Student: The target is the PRC barrel domain of ribosome maturation factor RimM from Methylobacillus flagellatus.

Target sequence: EGEYYWSDLIGLQVRNQQEVDFGQVVDVFATGANDVLVVKGDRERLVPFIGQVVLEVDTDGKTMLVDWDPEF

Starting minibinder: MSAYQIAEKYRDEFLRLAFAADLSTKGKRKLVFEFAQGAVFKETKERNANTDTLAAKVATLLWQAYKDEKARLQ

In silico complex, binder last:
Amino acid sequence: EGEYYWSDLIGLQVRNQQEVDFGQVVDVFATGANDVLVVKGDRERLVPFIGQVVLEVDTDGKTMLVDWDPEF
Amino acid sequence: MSAYQIAEKYRDEFLRLAFAADLSTKGKRKLVFEFAQGAVFKETKERNANTDTLAAKVATLLWQAYKDEKARLQ
Repeated sequence: EGEYYWSDLIGLQVRNQQEVDFGQVVDVFATGANDVLVVKGDRERLVPFIGQVVLEVDTDGKTMLVDWDPEF
Repeated sequence: MSAYQIAEKYRDEFLRLAFAADLSTKGKRKLVFEFAQGAVFKETKERNANTDTLAAKVATLLWQAYKDEKARLQ
């Protein structure tokens, strides 16, 4: 179930609430504190998969909404 | 301290570790994130959702620095 969940995340298009496009999730990995999304667009970003940051996941629409500053 | 200040403070240390490490790209992504978590803990002495977010910002900045330096050395 956990591995199925990660596979559902790969390929999702990531945007923030200001409709800035960060690109797609290309990988997920675990750390001691939280899972981390590797999001590839103009550059790679390491986005923590925590409720404070990942606001919505739509596996059917292949989108993810994050609270994330484009500078990071 | 801001993510930019922490990343700048720890940049040279991280780059030395990342270039010396015999790790795949996936292994180095984990290295930068865990390194950033440690750096943020050293600076804040806290572990919570806010410092996890800060660590991810630091990791992103350090990861870009690593990729930029790797490209420059080609």

Tutor: Every structure and every change in binding discussed here is predicted rather than measured.

Student: What does Y4H do in the binder's first helix?

Tutor: Computed binding goes up, and this variant becomes the incumbent. The tyrosine hydrogen-bonds to target E71 and rests against target F72. Histidine, a smaller ring that can also hydrogen-bond, keeps both interactions and adds packing against E71. That closer fit may explain the gain, even though binder E34 and Q37 lose their hold on target T31.

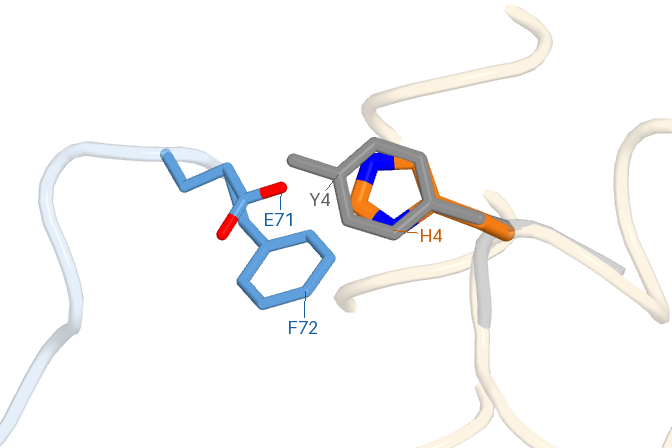
Y4H beside target E71 and F72, with the old side chain in gray, the new one in orange and target residues in blue. Throughout, dashed lines are the polar contacts of just the one model drawn; only those that persist from model to model count as bonds in the text.

Student: What about W63A, in the third helix?

Tutor: It is predicted to bind more weakly, so W63 stays. Tryptophan does two jobs here, donating a hydrogen bond to target E44 and laying its ring against target L46. Alanine is too short for either. Nearby, binder T60 also loses its contact with target R45 and its hydrogen bond to the L46 backbone.

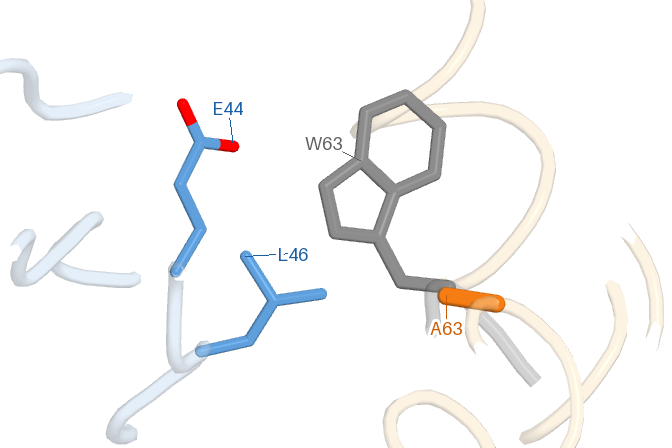
W63A shown with target E44 and L46.

Student: And R29Y, in the second helix?

Tutor: Computed binding is about the same, and the incumbent stands. Arginine lies along target F29 and V38 and forms a salt bridge with target E44. Tyrosine covers the same hydrophobic pair, and it both touches and hydrogen-bonds to E44. A nonpolar body with a polar tip seems to serve, with or without a charge.

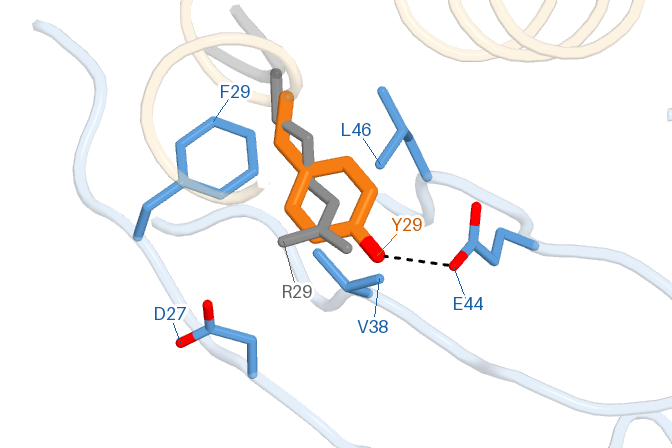
R29Y among target D27, F29, V38, E44 and L46.

Student: How does the neighboring edit K30A fare?

Tutor: Computed binding goes down, so the lysine is kept. Both side chains touch target F29, and the contacts do not explain the drop. Possibly lysine's long hydrocarbon stem covers that ring better than a methyl group can.

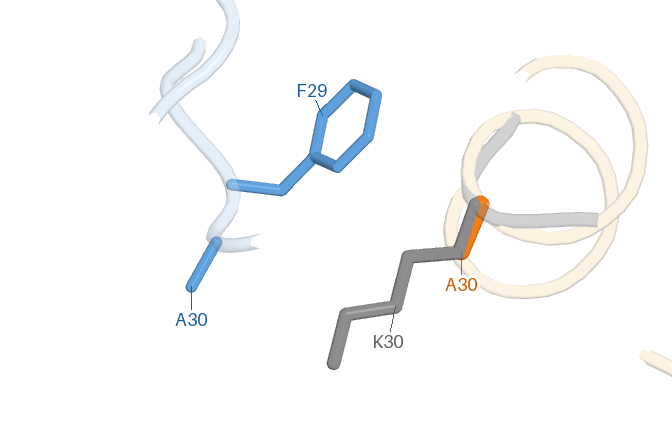
K30A next to target F29 and A30.

Student: What happens with K26Y, a turn earlier in that helix?

Tutor: Predicted binding holds about level, and the edit is not adopted. Lysine only grazes target D27, whereas tyrosine settles against target F29. The new aromatic contact brings no clear advantage.

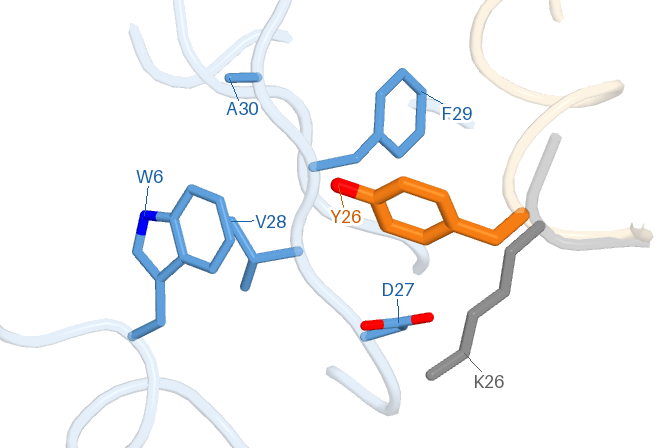
K26Y with target W6, D27, V28, F29 and A30.

Student: Back at binder position 63, what does W63H give?

Tutor: This variant is predicted to bind more weakly than the incumbent. Histidine is aromatic and can donate a hydrogen bond, yet it makes no lasting contact with target E44 or L46. Its smaller ring probably cannot span the two as tryptophan does.

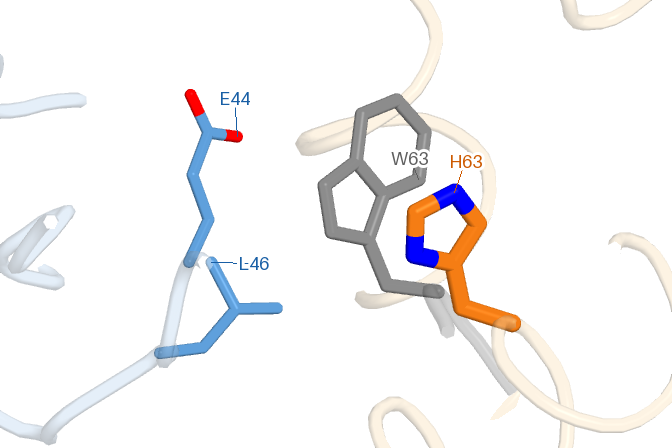
W63H alongside target E44 and L46.

Student: How about Q37F, in the second helix?

Tutor: Computed binding goes down, and glutamine remains. In the incumbent it just brushes target T31 and A33. Phenylalanine finds no stable partner on that loop, and binder Q64 loses contact with target R43. The edit likely leaves a greasy ring exposed where a polar group is more comfortable.

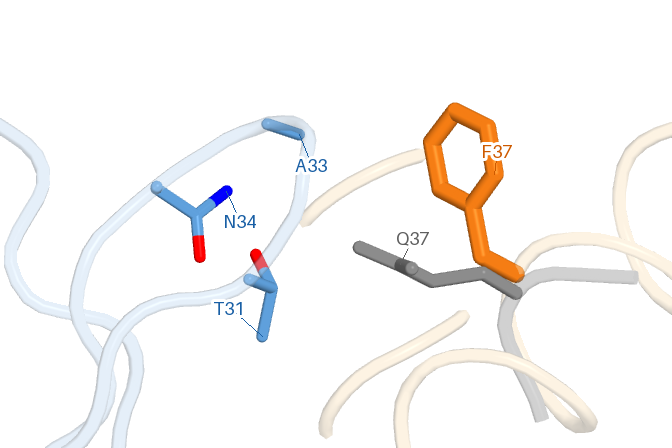
Q37F near target T31, A33 and N34.

Student: What does K57V do in the third helix?

Tutor: It is predicted to bind far more weakly and is set aside. Lysine lies against the rings of target W68 and F72. With valine, the binder cannot be placed reliably on the target, so the new contacts are unknown. A short, beta-branched residue might fail to reach those rings, and it also tends to suit a helix poorly.

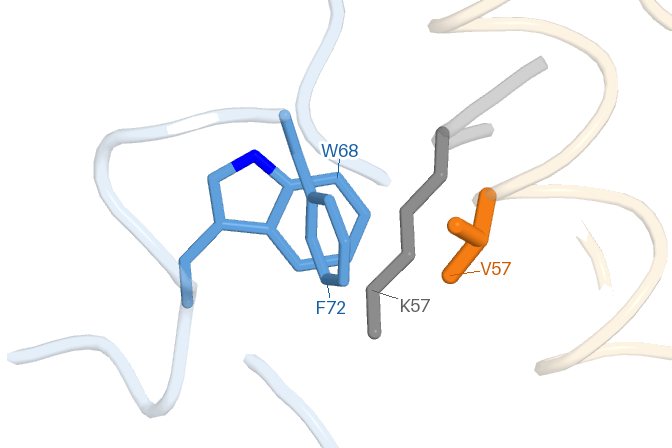
K57V with target W68 and F72.

Student: And A3F, near the binder's N-terminus?

Tutor: Computed binding goes down sharply, so A3 stays. Its methyl group sits against target F72. This variant also yields no trustworthy bound arrangement, which makes any explanation tentative, but there may be no room for a second phenyl ring there.

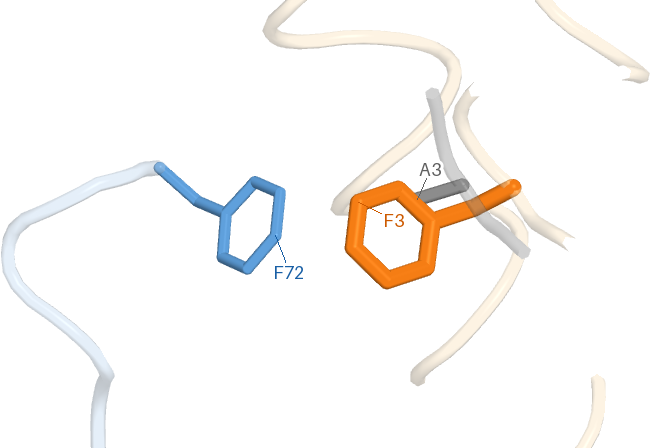
A3F beside target F72.

Student: What comes of W63R?

Tutor: The variant is predicted to bind more weakly, and tryptophan keeps its place. Arginine forms a salt bridge with target E44 and still touches target L46, but other contacts slip, including binder T60 against target R45. Since alanine and histidine also fall short, I infer that the broad, rigid indole offers a fit that merely reaching the same partners cannot replace.

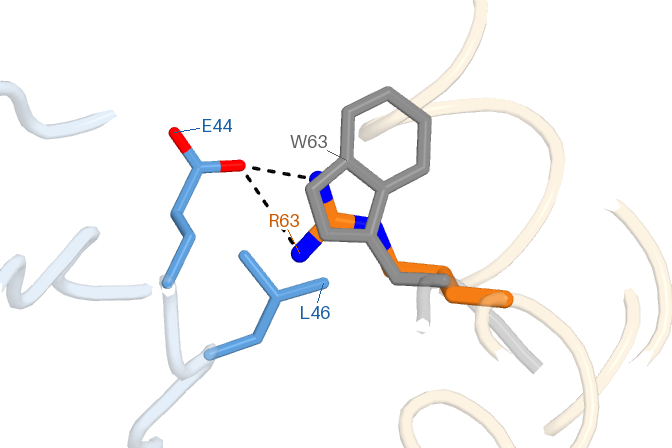
W63R shown with target E44 and L46.

Student: What about Q64E, one residue along?

Tutor: There is little change in computed binding, and the incumbent stays. Glutamine leans on target R43, while glutamate hardly reaches it despite the complementary charge. Elsewhere, binder K30 and E34 gain hydrogen bonds to the target backbone and binder T60 loses its own, so the shifts may cancel.

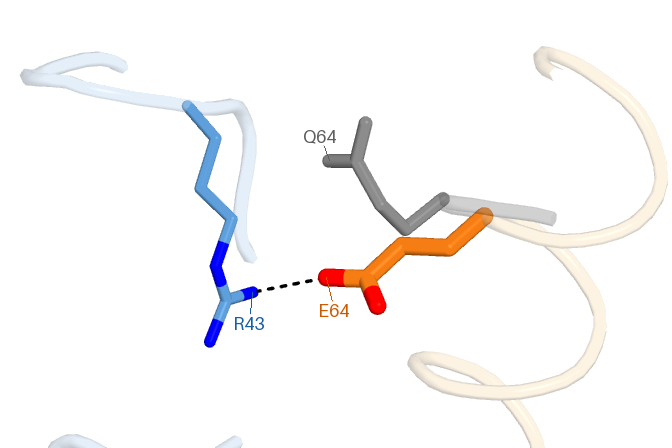
Q64E next to target R43.

Student: How does F14L, in the first helix, turn out?

Tutor: It is predicted to bind more tightly, making Y4H+F14L the incumbent. Neither phenylalanine nor leucine has a persistent target contact here, and the differences appear elsewhere. Binder R29 now meets target L46, binder K30 hydrogen-bonds to the backbone of target A30, and binder E34 returns to target T31, while binder Q64 leaves target R43. Leucine may alter how the helices nest together and so how the second one meets the target.

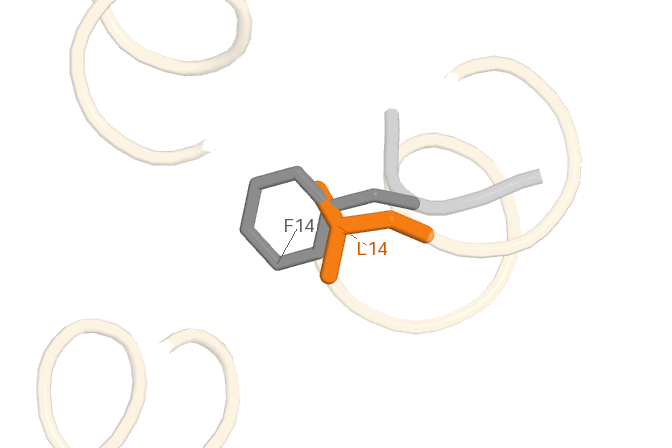
F14L in the binder, with no target residue close enough to be drawn.

Student: What does A59I do in the third helix?

Tutor: Computed binding goes down by a large margin, and alanine is retained. It only skims target L46, and isoleucine makes fuller contact. However, binder E34 and Q37 come away from target T31, and binder A49 stops resting on target Q52. Although other contacts form, the added bulk seems to wedge the binder into a poorer position.

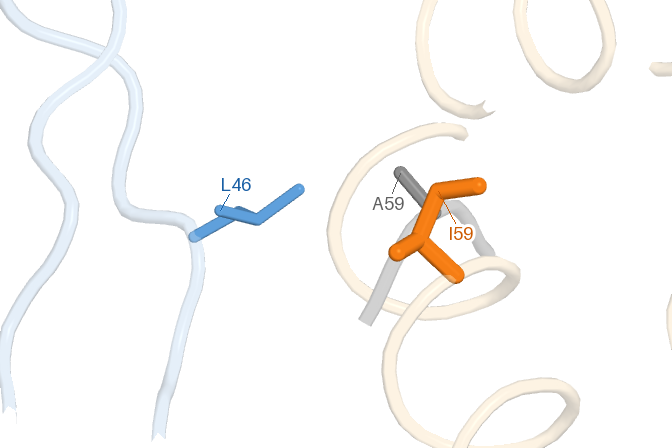
A59I beside target L46.

Student: And K57E?

Tutor: Predicted binding is essentially unchanged, so lysine carries on. Glutamate lies against target W68 and F72 just as lysine does, despite the opposite charge. Taken with the valine variant, this suggests that the rings need a side chain with reach and an unbranched stem, and that its charge matters little.

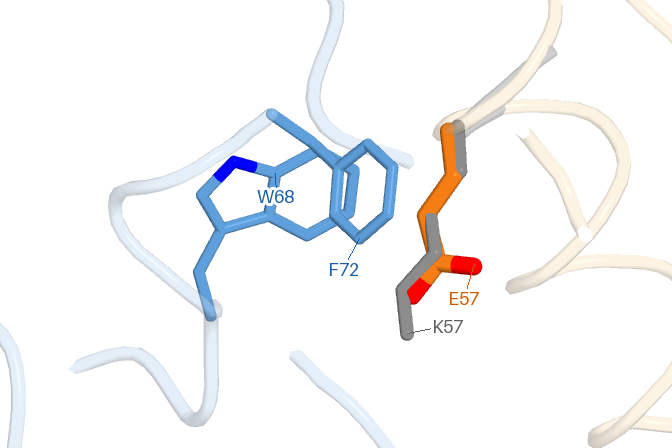
K57E with target W68 and F72.

Student: What is the result of A56W, just before it?

Tutor: That variant is predicted to bind much more weakly and is dropped. Alanine tucks against target P48 and W68. Tryptophan keeps both and reaches target I50 too, but binder F33 loses target F29, and binder K30 loses its hydrogen bond to the target backbone. The large ring plausibly props the interface open at the second helix's expense.

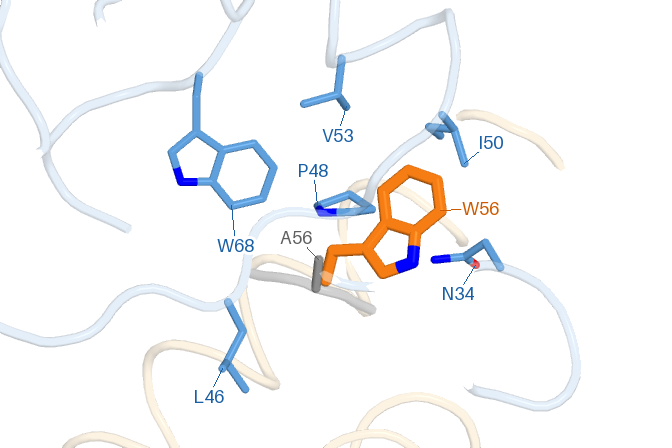
A56W among target N34, L46, P48, I50, V53 and W68.

Student: How does K26Y fare now that the incumbent carries F14L?

Tutor: This time computed binding goes down, so K26 stays. In this incumbent the lysine forms a salt bridge with target D27. Tyrosine gives that up to lie on target F29, and binder R29 loses target L46. The same edit is neutral when the lysine only grazes D27, so its cost appears to depend on what the old residue is doing in each background.

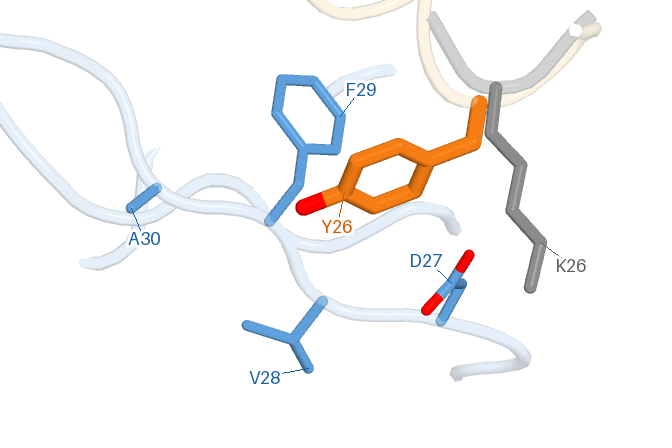
K26Y near target D27, V28, F29 and A30.

Student: What about A56G?

Tutor: Computed binding goes up, and the incumbent becomes Y4H+F14L+A56G. Where alanine presses on target P48 and W68, glycine has only glancing contact with them and with target L46. Binder R29 also loses contacts with target D27 and L46, so the contacts do not account for the gain. Given the tryptophan result, space may be tight enough here that removing a methyl helps the helix settle, despite glycine's usual cost to helix stability.

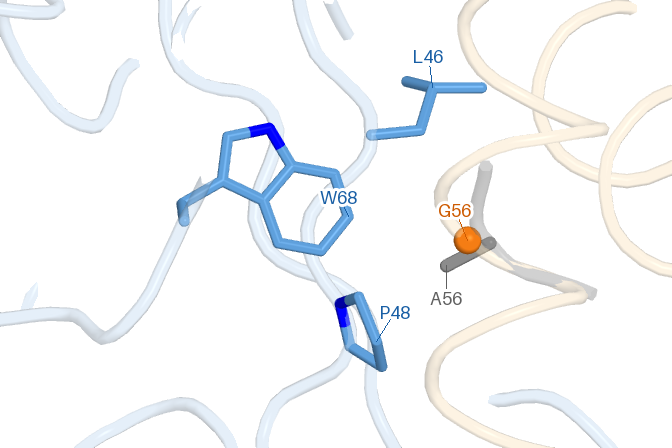
A56G with target L46, P48 and W68.

Student: And T53I, a turn earlier?

Tutor: It is predicted to bind about as tightly as the incumbent and is not carried forward. Threonine hydrogen-bonds to target Q52 and touches target V53. Isoleucine rests against both but cannot make that side-chain hydrogen bond, and binder A49 and N50 lose theirs to Q52 as well. Extra nonpolar contact may offset the polar losses.

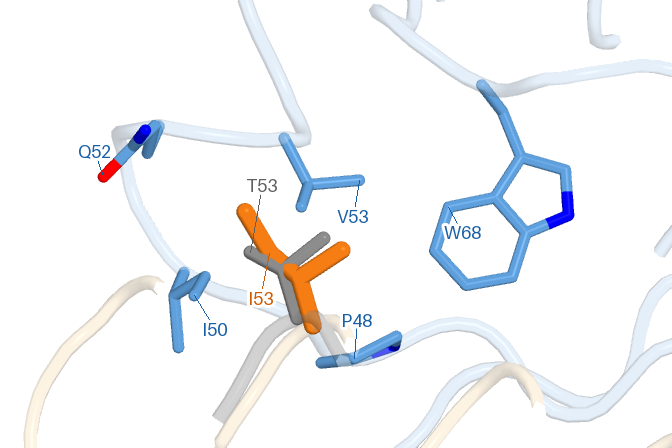
T53I among target P48, I50, Q52, V53 and W68.

Student: Which design is best overall?

Tutor: Y4H+F14L+A56G, which is predicted to bind far more tightly than the starting design and has a confidently modelled interface.

Its sequence: MSAHQIAEKYRDELLRLAFAADLSTKGKRKLVFEFAQGAVFKETKERNANTDTLAGKVATLLWQAYKDEKARLQ

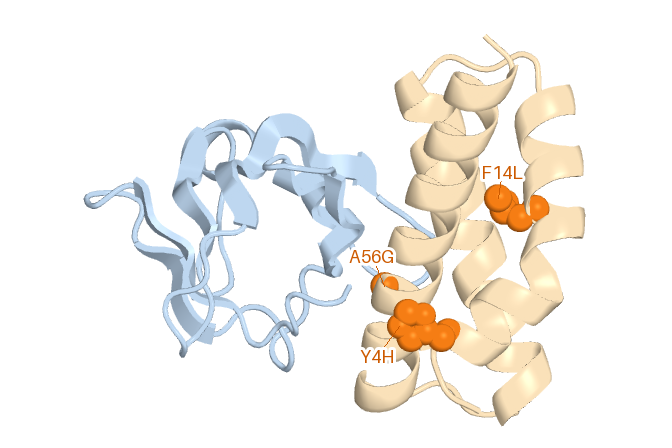
The whole final complex, with the target in pale blue, the binder in pale orange and the side chains that differ from the start as orange spheres.

Student: So what does this target want from a binder?

Tutor: The predictions favor covering its exposed hydrophobic residues while pairing with the polar groups beside them. Around target W68 and F72, that means a small residue at binder position 3, a long stem of either charge at 57, and histidine at 4, which also engages target E71. Binder T60 and L61 add to the cover on F72.

At target E44 and L46, tryptophan is the preferred residue at binder position 63, with binder K67 supplying a salt bridge. Around target F29, the predictions favor arginine or tyrosine at binder position 29 and lysine at 30, plus lysine at 26 where it can reach target D27. Binder F33 spans target F29, T31, V36 and L46, though no variant tests it. At target Q52 and V53, binder position 53 accepts threonine or isoleucine.

Computed binding also benefits from keeping the middle of the third helix small, with glycine at 56 and alanine at 59, and from leucine at 14, away from the interface. What the predictions disfavor in the binder is added bulk at 3, 56 or 59, a short side chain at 30 or 57, a phenyl ring in place of Q37, and giving up W63.